The target is a Pseudomonas protein annotated as nuclear telomere cap complex subunit Ten1, or possibly one domain of it.

Target sequence: MTATRRNYIRTEPPALLTDPLTITLDDHKLEGLNAYRQARHTWLSCEGSHDEKARLHALMVENANALMGFIGAAVQIALGEPDDYAPAEAE

Starting minibinder: MPPPLTRAELMRQVLAESLQAMNRLLDRLNAEEGGGEDKDTPTDVEVTITVKDNRVFAVARKQ

The two are predicted to dock like this:
Amino acid sequence: MTATRRNYIRTEPPALLTDPLTITLDDHKLEGLNAYRQARHTWLSCEGSHDEKARLHALMVENANALMGFIGAAVQIALGEPDDYAPAEAE
Amino acid sequence: MPPPLTRAELMRQVLAESLQAMNRLLDRLNAEEGGGEDKDTPTDVEVTITVKDNRVFAVARKQ
């Protein structure tokens, strides 16, 4: 049994979200959001060298990327995204 | 006909808008409860993502 249809992008690129998508962040994901916010605050408040500020920025980005990974996975599921990208073609 | 967002463009906008919406929500909640010290109560956050006219909108709310 197939949970999603793959290789079936037979008309055009996958439709973007035509209906609202709701994603719920549980406690673990909220911890990640708070970590991002803390890192962002630390980065914005930094009065150190350019190199230290760049390091803090990278830390903020790392936390943001983890959260974005979760949200991206949820969007892929909602889109029914095929794992082969069949033929989004030319995009 | 306007070109649809590519997947990469869609994902970028979704992530940026969702992060902004969640930040705005938490800023609002902290302003309401900053002195209360009760903000540790586990509460799910819902992010609702909408695409309209090739633009992504996100709204976050506390469950």

All structures and outcomes here are computed rather than measured, so read every change in binding as a prediction.

Trial 1 makes Glu46Trp and Val51Phe in the binder's first strand, where Glu46 rests on target Thr22 and Val51 on target Leu17. The predicted affinity is severely compromised. The variant has no reliable binding pose, and although the aromatic rings may be too bulky here, neither can be blamed alone.

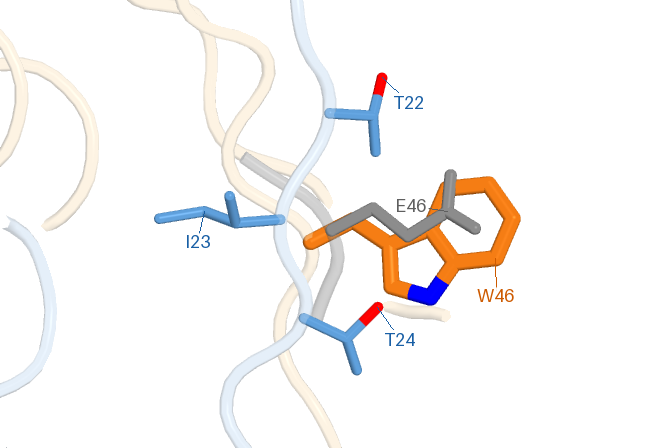
Glu46Trp beside target Thr22, Ile23 and Thr24, with the old side chain gray, the new one orange and target residues blue. Here and below, any dashes link polar atoms that lie close in one sampled model; a bond that most other predictions lack is treated as absent in the text.

Trial 2 pairs Leu19Pro, at a helix position touching target Tyr36, with Asp44Glu, at a loop position touching target Thr24. The computed verdict is greatly reduced binding. No dependable complex emerges. Proline is the likelier cause, since it lacks the backbone NH needed in the middle of a helix.

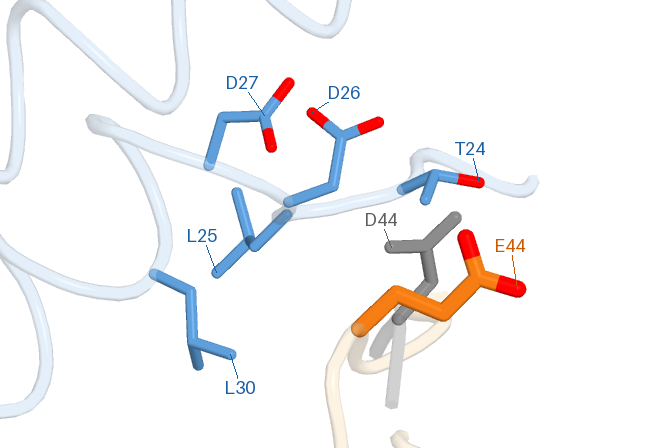
Asp44Glu near target Thr24, Leu25 and Asp26.

Trial 3 combines Leu5Met, Asn23Val and Val51Lys. Binder Leu5 has no lasting contact, Asn23 hydrogen-bonds to target Arg37, and Val51 meets target Leu17. This form is predicted to grip far less tightly. Its placement is uncertain, but losing a polar side chain and putting a charge against leucine could both be costly.

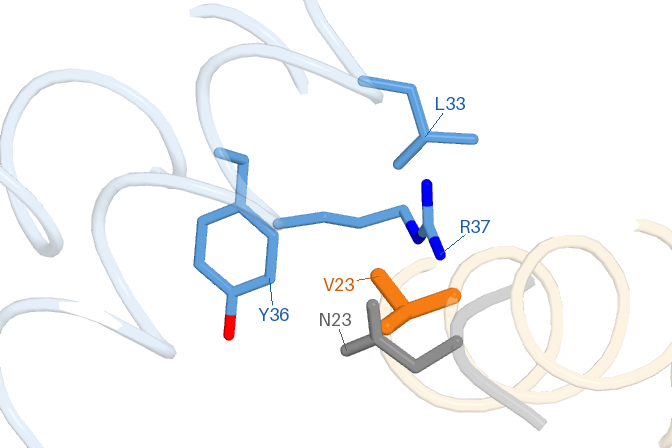
Asn23Val with target Leu33, Tyr36 and Arg37.

Trial 4 puts Asp40Tyr and Pro42Ala in the binder's loop, where Asp40 has no regular partner and Pro42 grazes target Asp27. In modeled binding, the variant badly underperforms the working design, which is still the starting sequence. It has no trustworthy pose, and the sparse original contacts do not explain the loss.

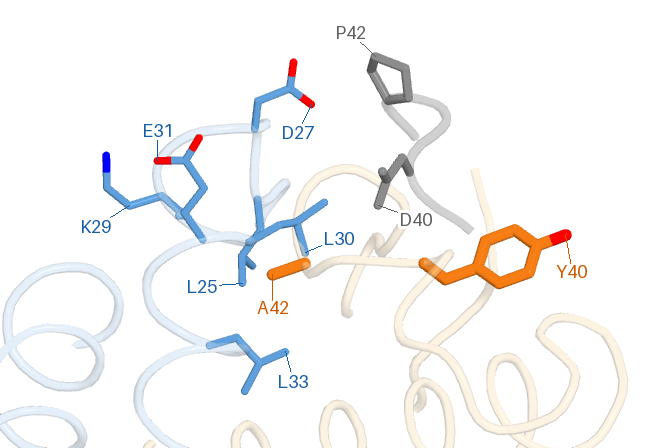
Pro42Ala and Asp40Tyr laid onto the earlier design's pose, near target Asp27, Leu30 and Glu31.

Trial 5 tries Val14Trp and Val47Asn. Binder Val14 lightly touches target Ile71 and Val75, while Val47 pairs its backbone with target Ile23. Expected affinity is heavily compromised, and the binder cannot be placed with confidence. Tryptophan may crowd the helix face, or asparagine may suit the strand less well than valine.

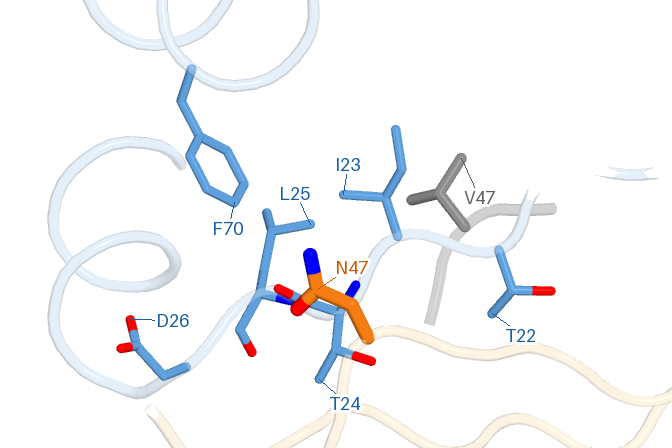
Val47Asn laid onto the earlier design's pose, near target Ile23, Leu25 and Phe70.

Trial 6 introduces Asn23Glu and Asp38Pro. Binder Asn23 hydrogen-bonds to target Arg37, and Asp38, in the loop, has no stable contact. The predicted verdict is improved binding, and this becomes the working design.

Glu23 now hydrogen-bonds to target Tyr36 and lies against target Arg40, while Pro38 nestles against target Arg37, Gln38 and His41. Binder Glu33 also gains a salt bridge to target Arg37, and binder Thr41 a backbone hydrogen bond to target Asn34. Proline may steady the loop against the target's helix, though the two mutations are not separated.

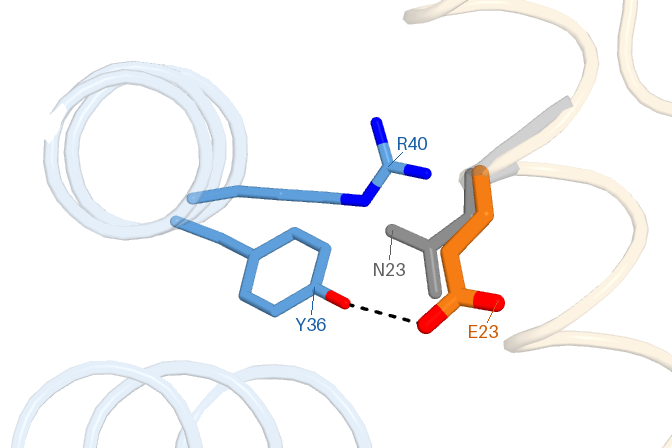
Asn23Glu with target Tyr36 and Arg40, the old binder laid onto the new pose.

Trial 7 makes Leu15Lys and Thr41Ile. Leu15 sits against target Met68 and Ile71, and Thr41 hydrogen-bonds to target Asn34. This form is predicted to grip far more tightly, so both mutations are carried forward.

Ile41 keeps the backbone bond to Asn34 and reaches target Leu30 and Leu33, while Lys15 retains the Met68 contact. Covering those leucines with a hydrophobic side chain is a plausible source of the gain, but the lysine may contribute too.

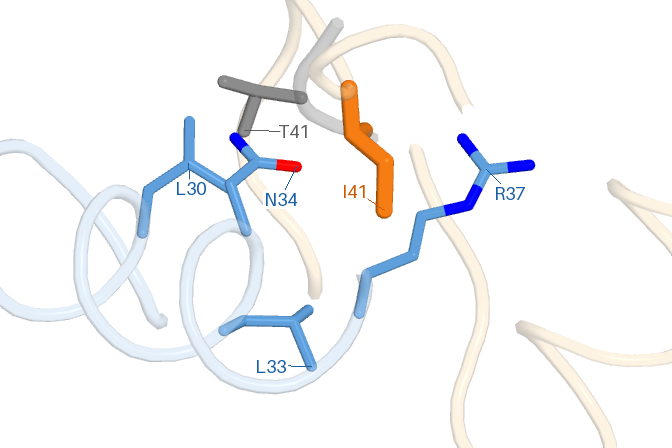
Thr41Ile among target Leu30, Leu33, Asn34 and Arg37.

Trial 8 combines Leu5Met, Arg7Leu and Glu33Gln. Leu5 brushes target Leu16, while Arg7 and Glu33 form salt bridges with target Glu81 and Arg37, respectively. The variant's predicted binding underperforms the working design. Both bridges disappear, and Met5 finds no steady partner. Lost charge pairing is a reasonable explanation, though this trial cannot say which pair matters.

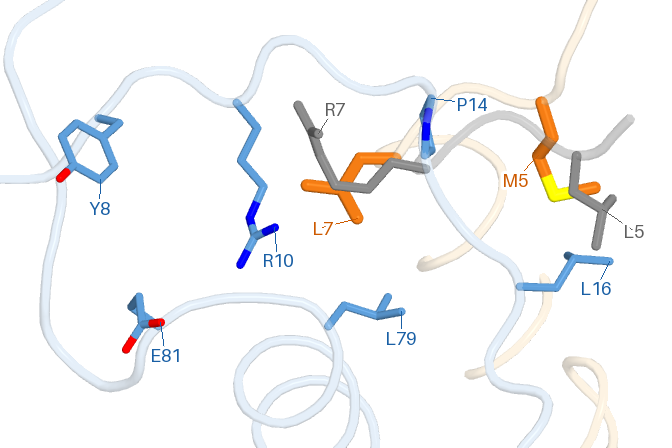
Arg7Leu and Leu5Met near target Pro14, Leu16 and Glu81.

Trial 9 pairs Arg7Gly with Asp40Thr. Arg7 contacts target Pro14 as well as Glu81, and Asp40 now leans on target Asn34. Predicted affinity is essentially unaltered, and the working design stays. Gly7 only skims Pro14, as Thr40 does Asn34. The Glu81 bridge therefore looks dispensable, which shifts suspicion in trial 8 toward Glu33Gln.

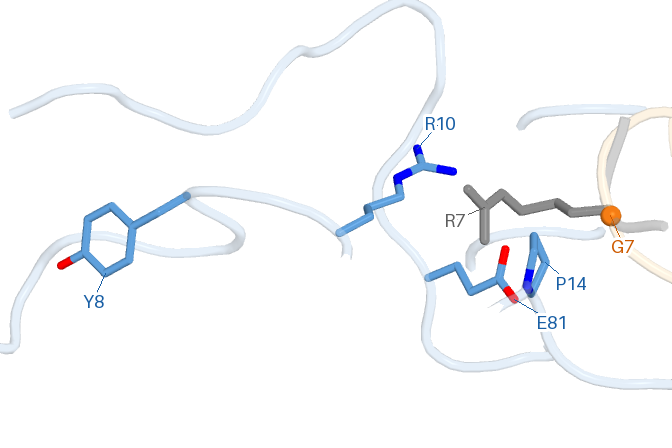
Arg7Gly with target Tyr8, Arg10, Pro14 and Glu81.

Trial 10 places Ala16Phe and Asn30Trp on the helix. Ala16 just reaches target Met68, and Asn30 hydrogen-bonds to target Arg37. The computed verdict is roughly unchanged binding, and neither mutation is kept. Phe16 remains peripheral, while Trp30 trades the hydrogen bond for contact with target His41, perhaps an even exchange.

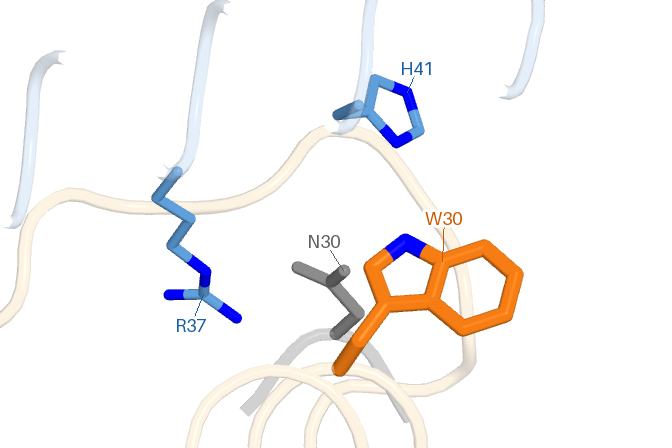
Asn30Trp beside target Arg37 and His41.

Trial 11 tests Arg7Ala with Asp40Thr, again replacing the arginine at target Pro14 and Glu81 and the aspartate at target Asn34. This form is expected to grip about as tightly, and is not adopted. Ala7 makes no persistent contact, and Thr40 only grazes Asn34, further suggesting that neither original side chain is essential.

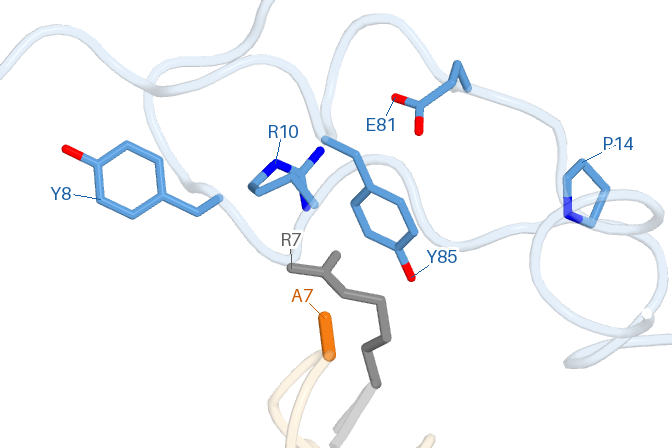
Arg7Ala near target Pro14, Glu81 and Tyr85.

Trial 12 makes Glu23Phe and Asp44Gly. Glu23 hydrogen-bonds to target Tyr36 and touches target Arg40, while Asp44 lies against target Thr24 and the like-charged Asp26. The variant's modeled binding falls far short of the working design.

Phe23 touches Tyr36 without the hydrogen bond, Gly44 hardly meets the target, and binder Leu19 loses target Tyr36, Ala64 and Met68. A missing polar anchor, a looser loop or both could be responsible.

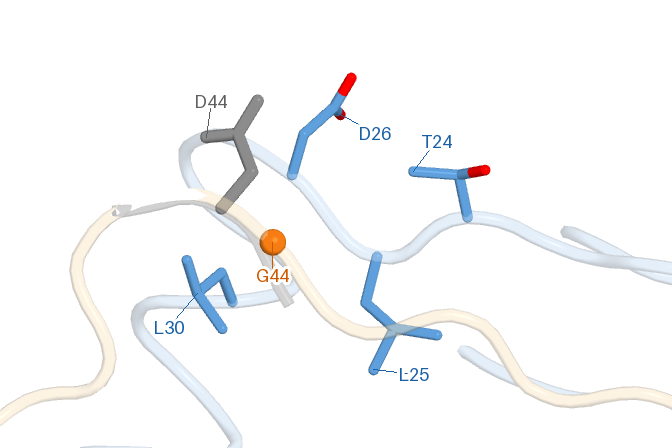
Asp44Gly with target Thr24, Leu25, Asp26 and Leu30.

Trial 13 tries Met22Leu and Ala58Val. Met22 contacts target Leu33 and Leu67, while Ala58, on the second strand, has no consistent target contact. Computed affinity is about the same, so the working design stands. Leu22 adds target Leu25, and Val58 stays out of the interface. Leucine seems to serve this hydrophobic patch as well as methionine.

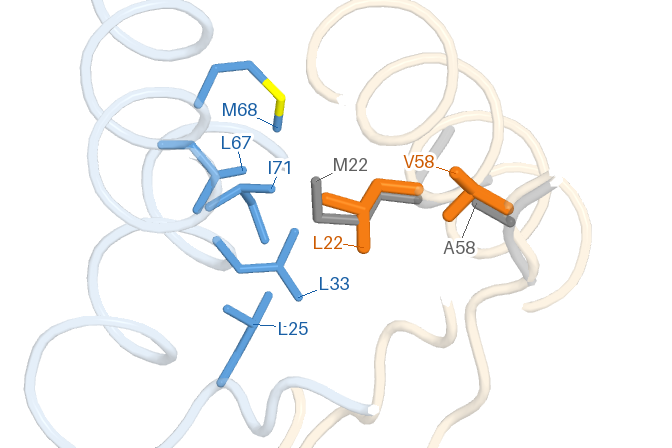
Met22Leu and Ala58Val, shown with target Leu25, Leu33 and Leu67.

Trial 14 combines Glu23Val and Ile41Glu. Glu23 engages target Tyr36 and Arg40, and Ile41 covers target Leu30 and Leu33. The predicted verdict is sharply reduced binding. The binder shifts, Val23 offers no hydrogen bond to Tyr36, and Glu41 leaves both leucines. A carboxylate probably suits that greasy patch poorly, though the valine may share the blame.

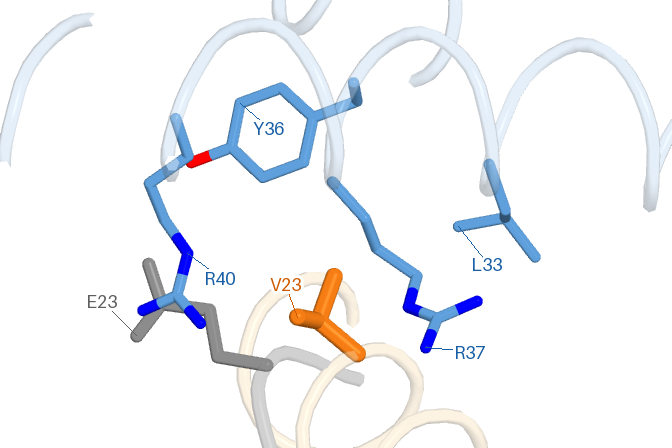
Glu23Val among target Leu33, Tyr36, Arg37 and Arg40.

Trial 15 makes Arg7Tyr, Pro38Tyr and Asp44Arg. Arg7 meets target Pro14 and Glu81, Pro38 meets target Arg37, Gln38 and His41, and Asp44 meets target Thr24 and Asp26. This form is predicted to hold the target far less tightly.

Tyr7 moves to target Leu79, Tyr38 loses Gln38 but hydrogen-bonds to His41, and Arg44 keeps Thr24. These contacts do not explain so large a drop, though losing proline's restraint on the loop might.

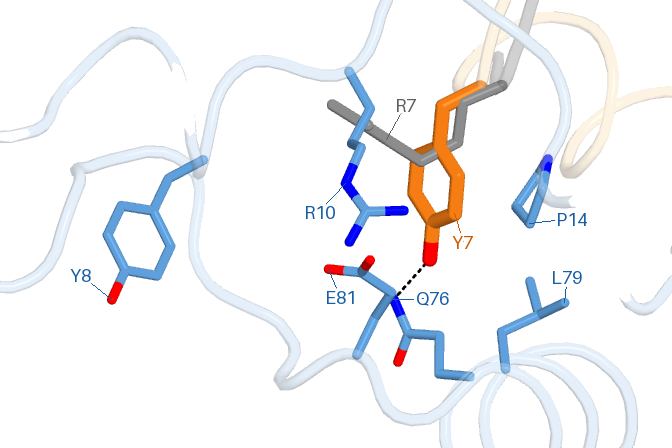
Arg7Tyr near target Pro14, Leu79 and Glu81.

Trial 16 brings together Met22Leu, Glu23Asn and Asp44Pro. Met22 touches target Leu33 and Leu67, Glu23 engages target Tyr36 and Arg40, and Asp44 sits by target Thr24 and Asp26. The variant's predicted binding outperforms the working design, and all three mutations are carried forward.

Leu22 contacts target Leu25 and Leu33, Asn23 hydrogen-bonds to both Tyr36 and Arg40, and Pro44 rests against Asp26. Met22Leu made little difference in trial 13, which points toward the other two. Proline may both remove charge repulsion and stiffen the approach to the strand. Removing the negative charge is no guarantee, since the Gly44 and Arg44 variants did that too.

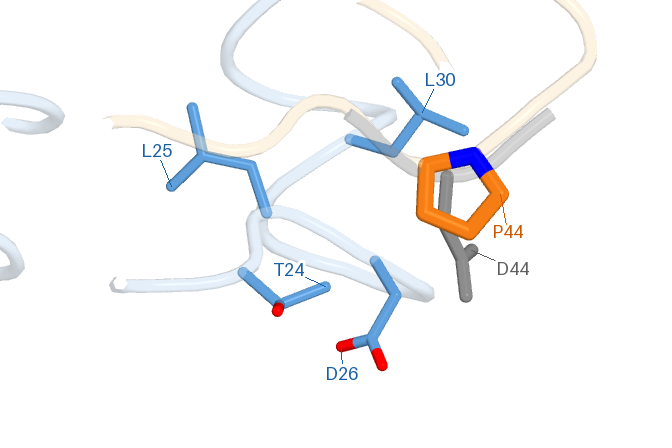
Asp44Pro beside target Thr24, Leu25, Asp26 and Leu30.

Trial 17 pairs Asn23Asp with Glu37Gln. Asn23 hydrogen-bonds to target Tyr36 and Arg40, and Glu37 brushes target Gln38 and His41. Expected affinity is effectively unaltered, and neither mutation is retained. Asp23 keeps the Tyr36 bond and forms a salt bridge with Arg40, while Gln37 hydrogen-bonds to Gln38. Hydrogen bonding at binder position 23 appears to matter more than charge.

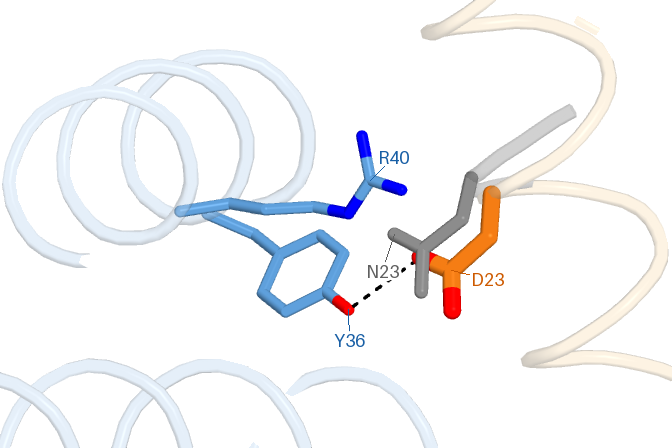
Asn23Asp with target Tyr36 and Arg40.

Trial 18 combines Ser18Ile, Leu29Gln and Thr48Trp. Ser18 lies against target Met68, Leu29 grazes target Arg37, and Thr48 hydrogen-bonds to target Thr22. The modeled verdict is reduced binding. Ile18 adds target Ile71 and Gln29 stays marginal, but Trp48 gives up the Thr22 bond for contact with target Pro20, and binder Ile41 loses target Leu33. Those losses may outweigh the added packing.

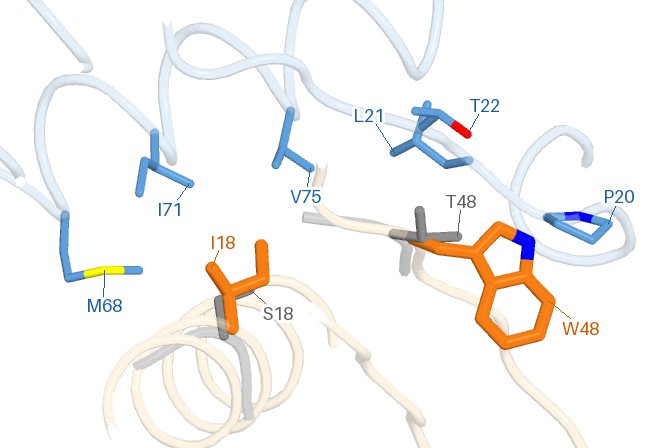
Thr48Trp and Ser18Ile with target Pro20, Thr22, Met68 and Ile71.

Trial 19 makes Arg28Glu and Asn30Gln. Arg28 has no regular target partner, and Asn30 hydrogen-bonds to target Arg37. This form is predicted to grip about as tightly, leaving the working design in place. Glu28 remains uninvolved, and Gln30 only skims target Arg37 and His41. As in trial 10, that hydrogen bond seems expendable.

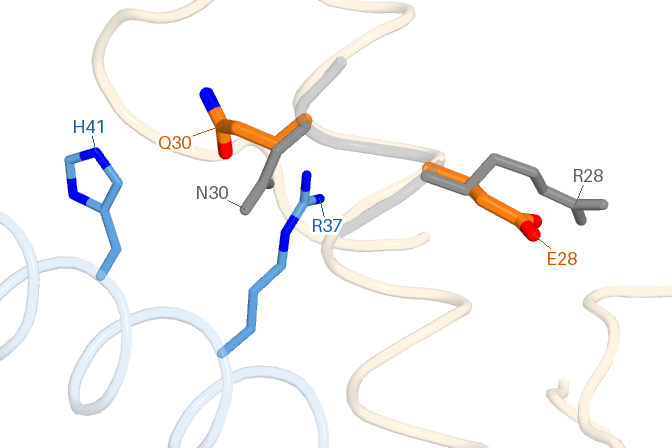
Asn30Gln and Arg28Glu, shown with target Arg37 and His41.

The best design overall comes from trial 16, with predicted binding far better than the start and a confidently modeled interface. It carries Leu15Lys, Met22Leu, Asp38Pro, Thr41Ile and Asp44Pro, with position 23 back at its starting asparagine.

Final sequence: MPPPLTRAELMRQVKAESLQALNRLLDRLNAEEGGGEPKDIPTPVEVTITVKDNRVFAVARKQ

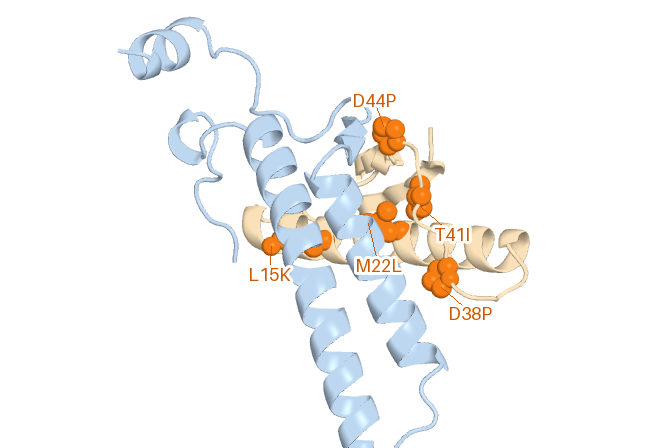
The whole final complex, with the target pale blue, the binder pale orange and side chains that differ from the start as orange spheres.

Against this target, the predictions favor a helix, a loop and a strand working together. On the binder's helix, hydrophobic Met11, Val14, Leu19, Leu22 and Leu26 cover a surface that includes target Leu33, Tyr36, Met68 and Val75. Position 23 does best with a hydrogen-bonding side chain (Asn, Asp or Glu) facing target Tyr36 and Arg40. Acidic Asp27 and Glu33 pair with target Arg40 and Arg37, respectively.

In the binder's loop, the favored combination is proline at 38 and 44 with isoleucine at 41 over target Leu30 and Leu33. In its strand, Val45, Val47 and Ile49 pair backbones with target Leu25, Ile23 and Leu21, while Thr48 hydrogen-bonds to target Thr22 and Val51 covers target Leu17. Binder positions 7, 16, 28, 30 and 58 appear more forgiving.

Because every trial changed several residues, the things to avoid are inferences. The predictions disfavor proline in the middle of the helix, a nonpolar residue at 23, loss of the acid at 33, a negative charge at 41, tyrosine at 38 or 40, and aromatic or strongly polar replacements along the pairing strand.